The target was the UvsX-like protein.

Target sequence: MTDFQKRVFMAAVALTRKKRSCSVLDLRRTYFQYYSSSLIENTLKVLVRDGAVKSKAGKYSAVAEVKCPPASPEDLE

Starting minibinder: MSEEELRRALAQLTERERDDLVFYVADGGSSEAALSPRVQRILRRMSPEEYRRFRRRLRRGFKAIEEDAAA

Predicted starting complex, target first:
């Protein structure tokens, strides 16, 4: 995951917590004023494919159970 | 170059060129050689102060994300 993808994800988490969902325009207005809509949307599509964000009708929400993953929990044995 | 010249030069870039410039300046992206000739010319004509001011504007949102995520 690129640094930019992480930033878009964290921005979606923040807006989901405050507003329950966000649009590409919300992300641009709040955090990414100088970035193109195509770049933001493409990044969101990757996050949706990976399960970090849900999409419906042009609105996006961070998946609530996505946590700070690094520590693989199924460390098994 | 003057701020007016910079603004006009940026307006002439394609969307992809503008995104590439933004990534290079804000995130330390790919090397300058990977950027289009128009983008490279803009970077070479910027004063150090113009560059720092532009970078600061581009990175303003990153600080806001960090603050909101910490809350």
């Amino acid at each position: 995951m690129t640094d930019f993808q992480k930033r878009v994800f964290m921005a979606a988490v923040a807006l989901t917590r405050k507003k329950r969902s966000c649009s590409v325009l919300d992300l641009r207005r709040t955090y990414f004023q100088y970035y193109s809509s195509s770049l933001i949307e493409n990044t969101l599509k990757v996050l949706v494919r990976d399960g970090a964000v849900k999409s419906k009708a042009g609105k996006y929400s961070a998946v609530a159970e996505v946590k700070c993953p690094p520590a693989s929990p199924e460390d098994l044995e | 170059m003057s701020e007016e010249e910079l603004r006009r030069a940026l307006a002439q870039l394609t969307e992809r060129e503008r995104d590439d410039l933004v990534f290079y300046v804000a995130d330390g992206g790919s090397s300058e050689a990977a950027l289009s000739p128009r983008v490279q010319r803009i970077l070479r004509r910027m004063s150090p102060e113009e560059y720092r001011r532009f970078r600061r504007r581009l990175r303003r949102g990153f600080k806001a994300i960090e603050e909101d995520a910490a809350a």

Every structure and binding effect described here was predicted by computation, and none was measured.

## Mutant 1

D27Q/F62W/D68S was predicted to be very harmful. On binder helix 2, Asp27 had formed a salt bridge with target Arg7. On helix 4, Phe62 had rested against target Arg7 and Tyr35, while Asp68 engaged target Arg17, Lys18 and Tyr31. The mutant could not be placed reliably, perhaps because it lost negative charge facing basic residues and added bulk.

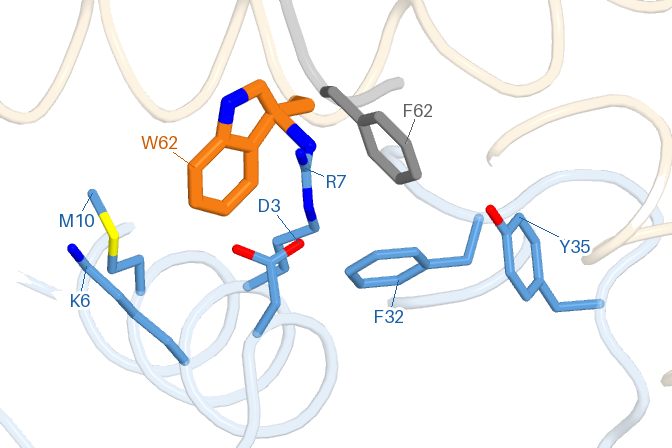
F62W (old side chain gray, new orange) among target residues in blue, including Arg7, Phe32 and Tyr35. These views use one predicted model apiece and draw its polar contacts as dashes; some don't hold up in repeat predictions, and the text doesn't count them.

## Mutant 2

With D19M/D27R/F62S, predicted binding was reduced relative to the starting design. Binder Asp19, on helix 2, had hydrogen-bonded to the backbone and side chain of target Ser36, a role methionine fills poorly. The other swaps reversed the charge facing target Arg7 and removed a large nonpolar side chain. No dependable complex emerged, and any of the three could have contributed.

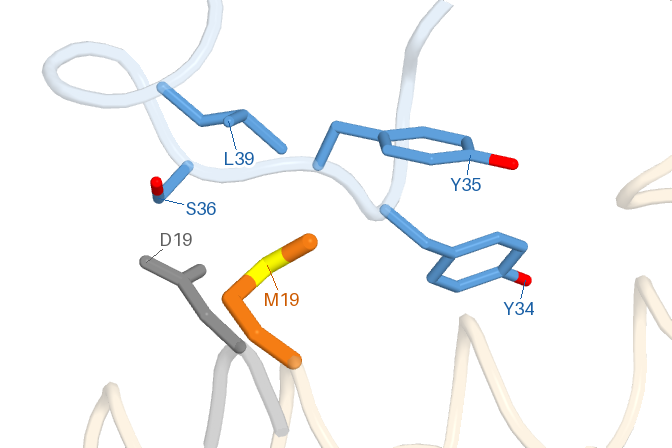
D19M beside target Ser36 and Leu39.

## Mutant 3

V22S was predicted to strengthen binding. On binder helix 2, Val22 had leaned against target Tyr35. Serine kept that contact and added a hydrogen bond to the backbone of target Tyr34, while binder Phe54 and Leu58 gained contacts with target Tyr34 and Tyr35, respectively. A small hydroxyl side chain apparently suited this loop's accessible backbone. This became the best design so far.

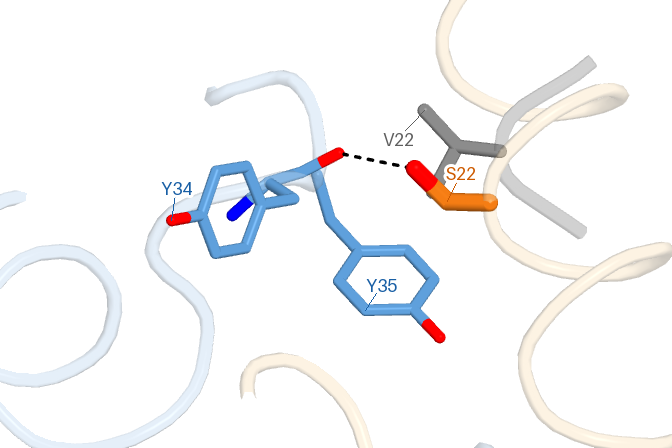
V22S next to target Tyr34 and Tyr35.

## Mutant 4

The modelled interaction got much weaker when D27E/R38T/D68E was added. Binder Arg38, on helix 3, had made no lasting target contact, whereas Asp27 and Asp68 had paired with target Arg7 and Lys18. Glutamate preserves charge but reaches farther, so geometry may have mattered, although the bound structure was too uncertain to tell.

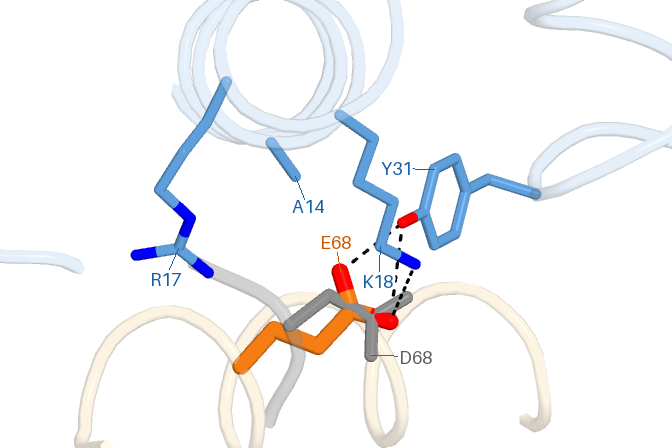
D68E near target Arg17, Lys18 and Tyr31.

## Mutant 5

R18S/F23A/R38S was predicted to be deleterious. On binder helix 2, Ser18 removed a positive charge near target Arg28, but Ala23 gave up the phenylalanine's contacts with target Phe4, Tyr35 and Leu39. Position 38 stayed off the interface. The binder shifted, gaining some contacts but losing hydrogen bonds from its Glu15 to target Ser38 and its Asp19 to the target Ser36 backbone. Losing the ring plausibly outweighed any relief from repulsion.

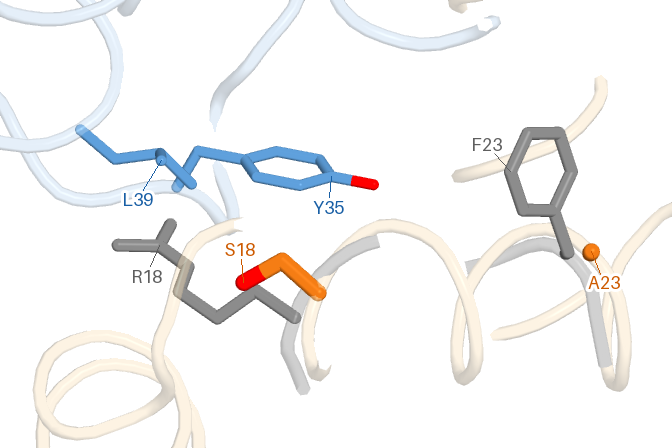
F23A and R18S by target Tyr35 and Leu39, with the old binder overlaid on the new pose.

## Mutant 6

Predicted binding was sharply reduced by E4A/F23A/F62L. Binder Glu4, on helix 1, had no stable partner on the target, while Phe62 had touched target Arg7, Phe32 and Tyr35. No trustworthy arrangement was found. A second setback involving F23A suggested that its ring mattered, without isolating any swap.

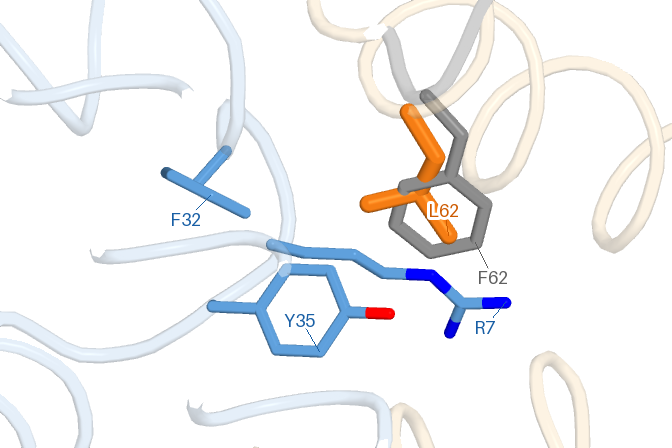
F62L among target Arg7, Phe32 and Tyr35.

## Mutant 7

L58K/A64L/D68L, all on binder helix 4, was predicted to weaken binding greatly. Leu58 had lain against target Tyr34 and Tyr35, and Ala64 against target Tyr31, to which binder Asp68 also hydrogen-bonded. The mutant's placement was uncertain. Possible causes included charge in a nonpolar contact, crowding at position 64 and loss of the aspartate's polar bonds.

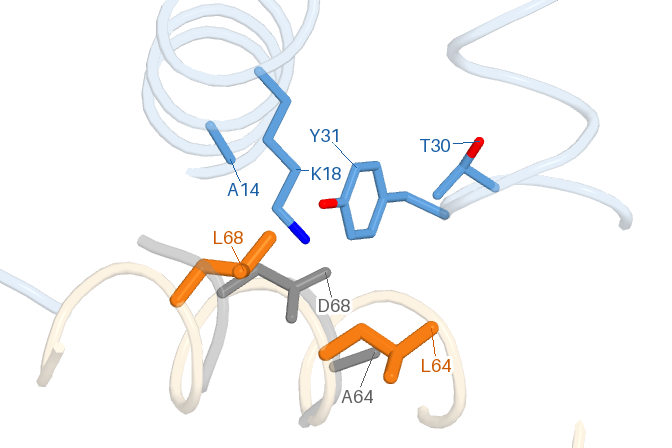
D68L and A64L near target Lys18 and Tyr31.

## Mutant 8

D19Q/F54P/A71V made the modelled interaction far weaker, with no credible binding mode. Glutamine altered the binder group bonded to target Ser36, and proline replaced a ring touching target Tyr34 while possibly distorting helix 4. The binder's terminal Ala71 had bonded to target Arg17 through backbone atoms, so its swap seemed a less likely cause.

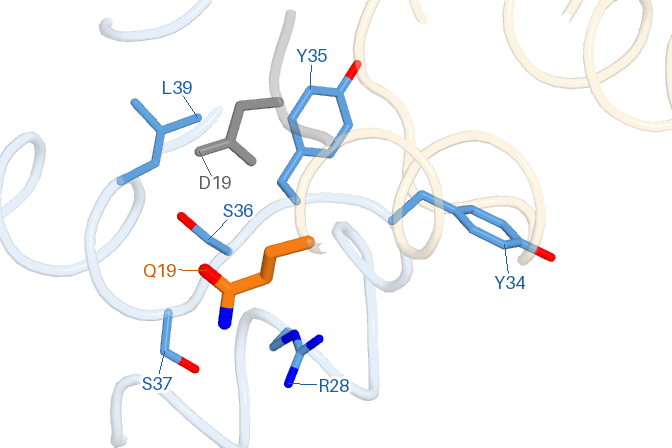
D19Q overlaid on the earlier design's pose, near target Ser36 and Leu39.

## Mutant 9

R18A/D19T/E66Q was predicted to be strongly deleterious. Binder Arg18 had sat near the like-charged target Arg28, and binder Glu66, on helix 4, had made no consistent contact. Suspicion therefore fell on Thr19, which lacks the carboxylate that engaged target Ser36, though no reliable structure could confirm this.

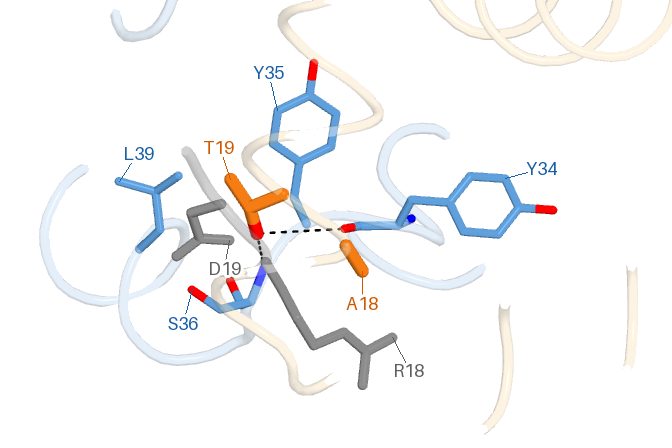
D19T and R18A beside target Tyr35, Ser36 and Leu39.

## Mutant 10

After D19W/L58W/F62E, predicted binding was greatly reduced. Bulky tryptophans replaced binder residues fitted against the target's Tyr34–Ser36 loop, and an acid replaced the ring beside target Phe32 and Tyr35. Crowding and buried charge were both plausible reasons why the binder found no clear position.

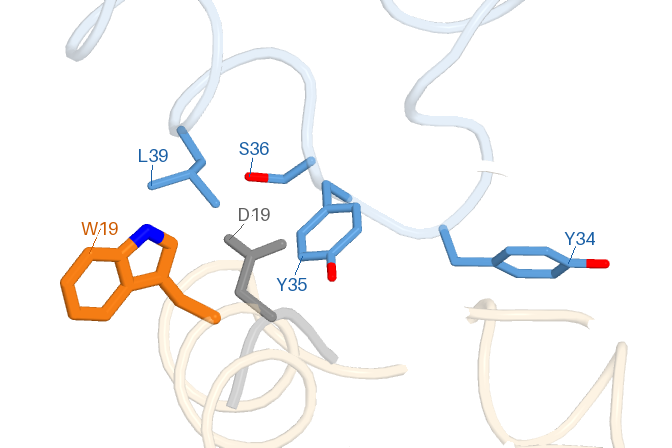
D19W superimposed on the earlier design's pose, by target Tyr34, Tyr35 and Ser36.

## Mutant 11

D19M alone was predicted to be very harmful, leaving no convincing complex. Binder Asp19 had touched target Leu39 and hydrogen-bonded to target Ser36. Methionine could offer nonpolar contact but little hydrogen bonding. This isolated the importance of Asp19 and suggested that replacing it had also hurt the earlier combinations.

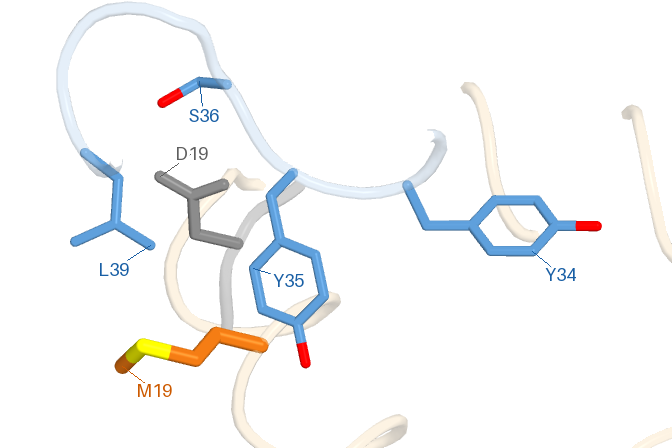
D19M with target Tyr35, Ser36 and Leu39.

## Mutant 12

E32T/A33S/I65A was predicted to be beneficial. Binder loop positions 32 and 33 made no lasting target contact before or after. On helix 4, Ala65 kept the isoleucine's contacts with target Ala11 and Tyr31 but lost those with Arg7, Met10 and Phe32. Meanwhile, binder Glu66 reached target Met10, and binder Ala69 reached target Val13. The smaller residue may have let the helix settle, although it was not tested alone. All three swaps joined V22S in the best design so far.

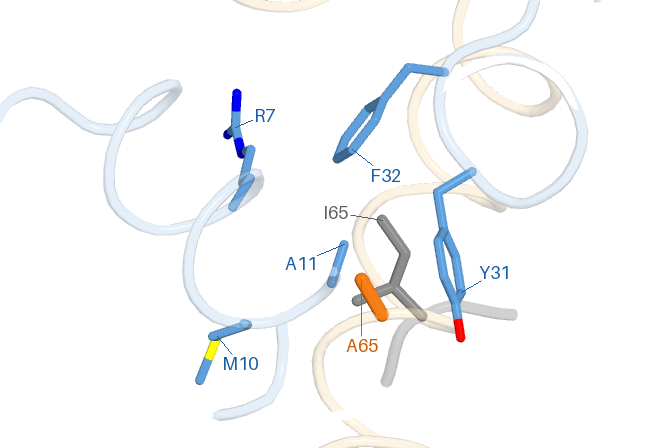
I65A among target Met10, Ala11, Tyr31 and Phe32.

## Mutant 13

The modelled interaction became much weaker with R59G/F62V/D68S, and the binder's position was unresolved. Removing binder Arg59 might have eased repulsion from target Arg7, but glycine tends to destabilize helices. Valine may also have underfilled the space beside target Phe32, and serine could not reproduce the aspartate's charged contact near target Lys18 and Tyr31.

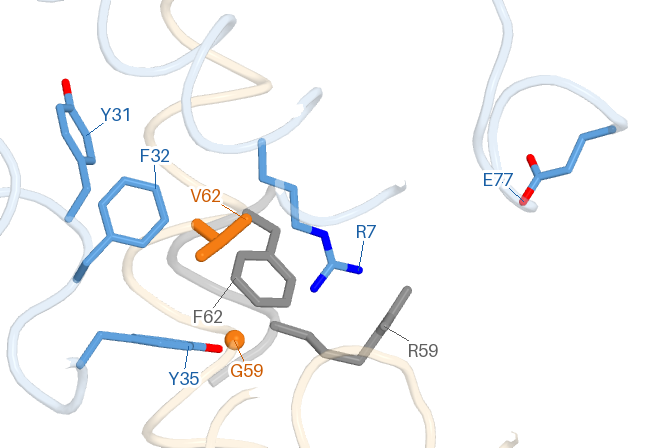
F62V and R59G near target Arg7, Phe32 and Tyr35.

## Mutant 14

A69S left predicted binding essentially unchanged. Near the end of binder helix 4, serine kept alanine's contacts with target Met10 and Val13 and its backbone hydrogen bond to target Arg17. Binder Phe62 gained a contact with target Phe4, but the hydroxyl found no new partner. The swap was not carried forward.

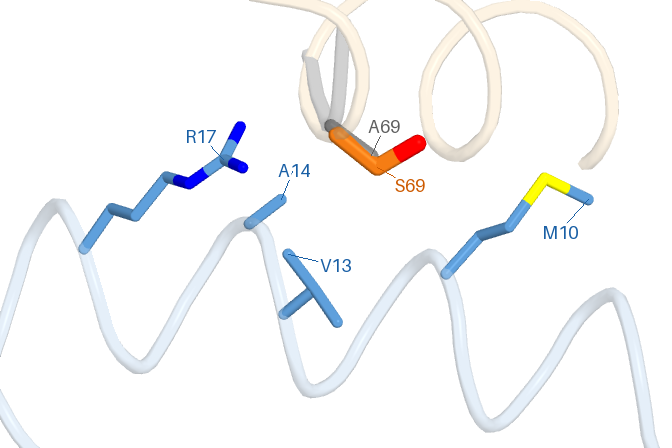
A69S beside target Met10, Val13 and Arg17.

## Mutant 15

R57M/L58P/A71G was predicted to weaken binding severely. Binder Arg57 and Leu58 had both pressed against target Tyr34, while binder Ala71 only grazed target Arg17. Proline within helix 4 could have disrupted that surface, but no dependable model was available to show it.

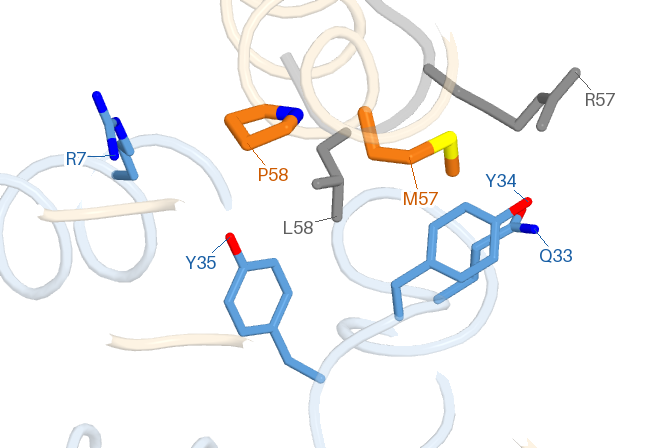
L58P and R57M laid over the earlier design's pose, near target Tyr34 and Tyr35.

## Mutant 16

With E15R/A69K/A71L, predicted binding was greatly reduced and the complex was poorly defined. Binder Glu15, on helix 2, had hydrogen-bonded to target Ser38, and binder Ala69 had fitted against target Met10 and Val13. Arginine may have broken that bond, while lysine may have brought unwelcome bulk and charge near target Arg17.

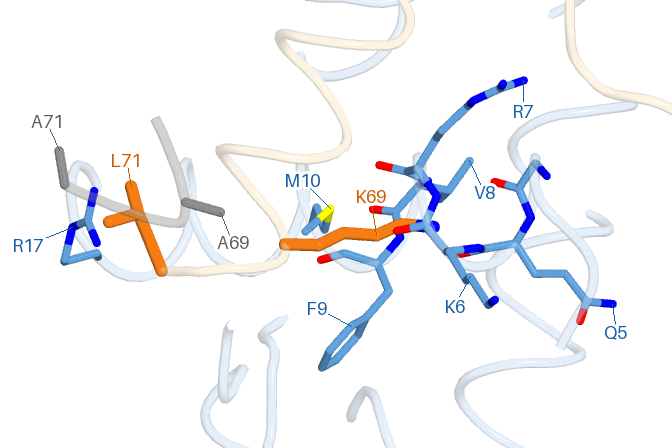
A69K and A71L overlaid on the earlier design's pose, with target Arg7, Met10 and Arg17.

## Mutant 17

D19E/F62M/A69V was predicted to be highly deleterious, despite fairly conservative chemistry. Glutamate may have overshot target Ser36, methionine added flexibility beside target Phe32, and valine may have crowded target Met10 and Val13. No reliable placement emerged, but the result matched every other replacement of binder Asp19 in doing harm.

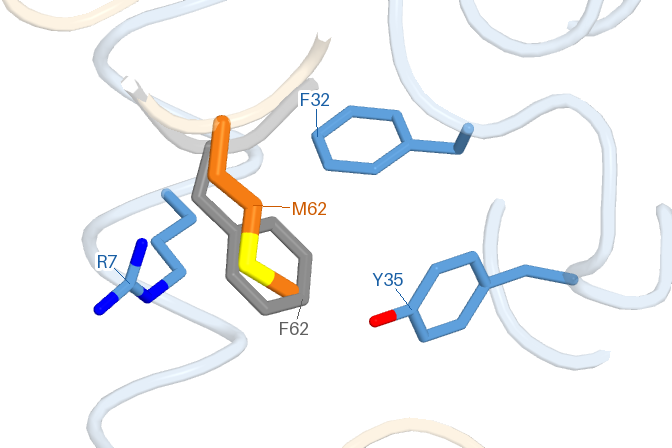
F62M next to target Arg7, Phe32 and Tyr35.

## Mutant 18

Predicted binding was improved by L10F/R57K/F62L. On binder helix 1, Phe10 lost leucine's faint contact with target Tyr34, while Lys57 on helix 4 still rested against that ring. Binder Leu62 no longer touched target Tyr35 but stayed against Arg7 and Phe32, adding a backbone hydrogen bond to that arginine. Binder Glu66 gained a salt bridge with target Arg7, as binder Asp68 lost its bridge to target Lys18. Leucine may have made room for this rearrangement, though no swap could be credited alone. F62L had also appeared in mutant 6, so its context evidently mattered. All three swaps were kept.

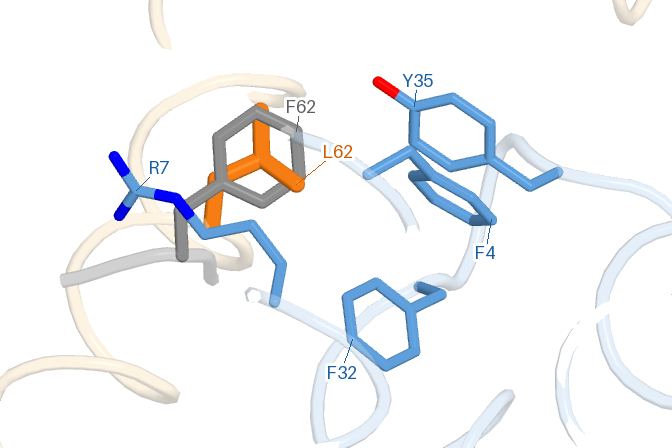
F62L among target Phe4, Arg7, Phe32 and Tyr35.

## Overall best design

Mutant 18, carrying L10F/V22S/E32T/A33S/R57K/F62L/I65A, was the best overall and was predicted to bind far more strongly than the starting design.

Final sequence: MSEEELRRAFAQLTERERDDLSFYVADGGSSTSALSPRVQRILRRMSPEEYRRFRRKLRRGLKAAEEDAAA

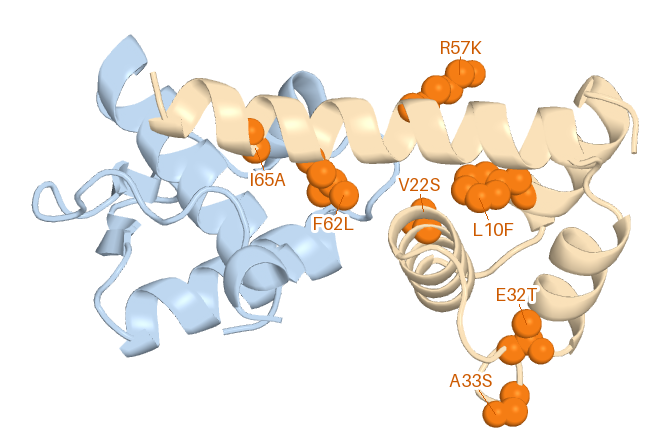
The whole final complex, with the target pale blue, the binder pale orange and side chains that differ from the start as orange spheres.

## What the predictions favored

On binder helix 2, the predictions favored short polar side chains along the target's Tyr34–Ser36 loop. The clearest evidence supported Asp19 bonding to target Ser36 and Ser22 bonding to the target Tyr34 backbone. Nearby, binder Glu15 engaged target Ser38, and binder Phe23 supplied a large nonpolar surface for target Phe4, Tyr35 and Leu39.

On helix 4, where the evidence came mostly from combined swaps, they favored leucine at 58 against the target's loop tyrosines, leucine or phenylalanine at 62, and small residues at 64, 65 and 69. Acidic side chains suited position 66, facing target Arg7, and position 68, facing target Tyr31.

The clearest change to avoid was replacing binder Asp19. Removing Phe23 or Asp68, putting proline or glycine within helix 4, and placing charge at 58, 62 or 69 also accompanied weaker predicted binding, as did replacing Asp27, although that residue made no steady contact in the final interface.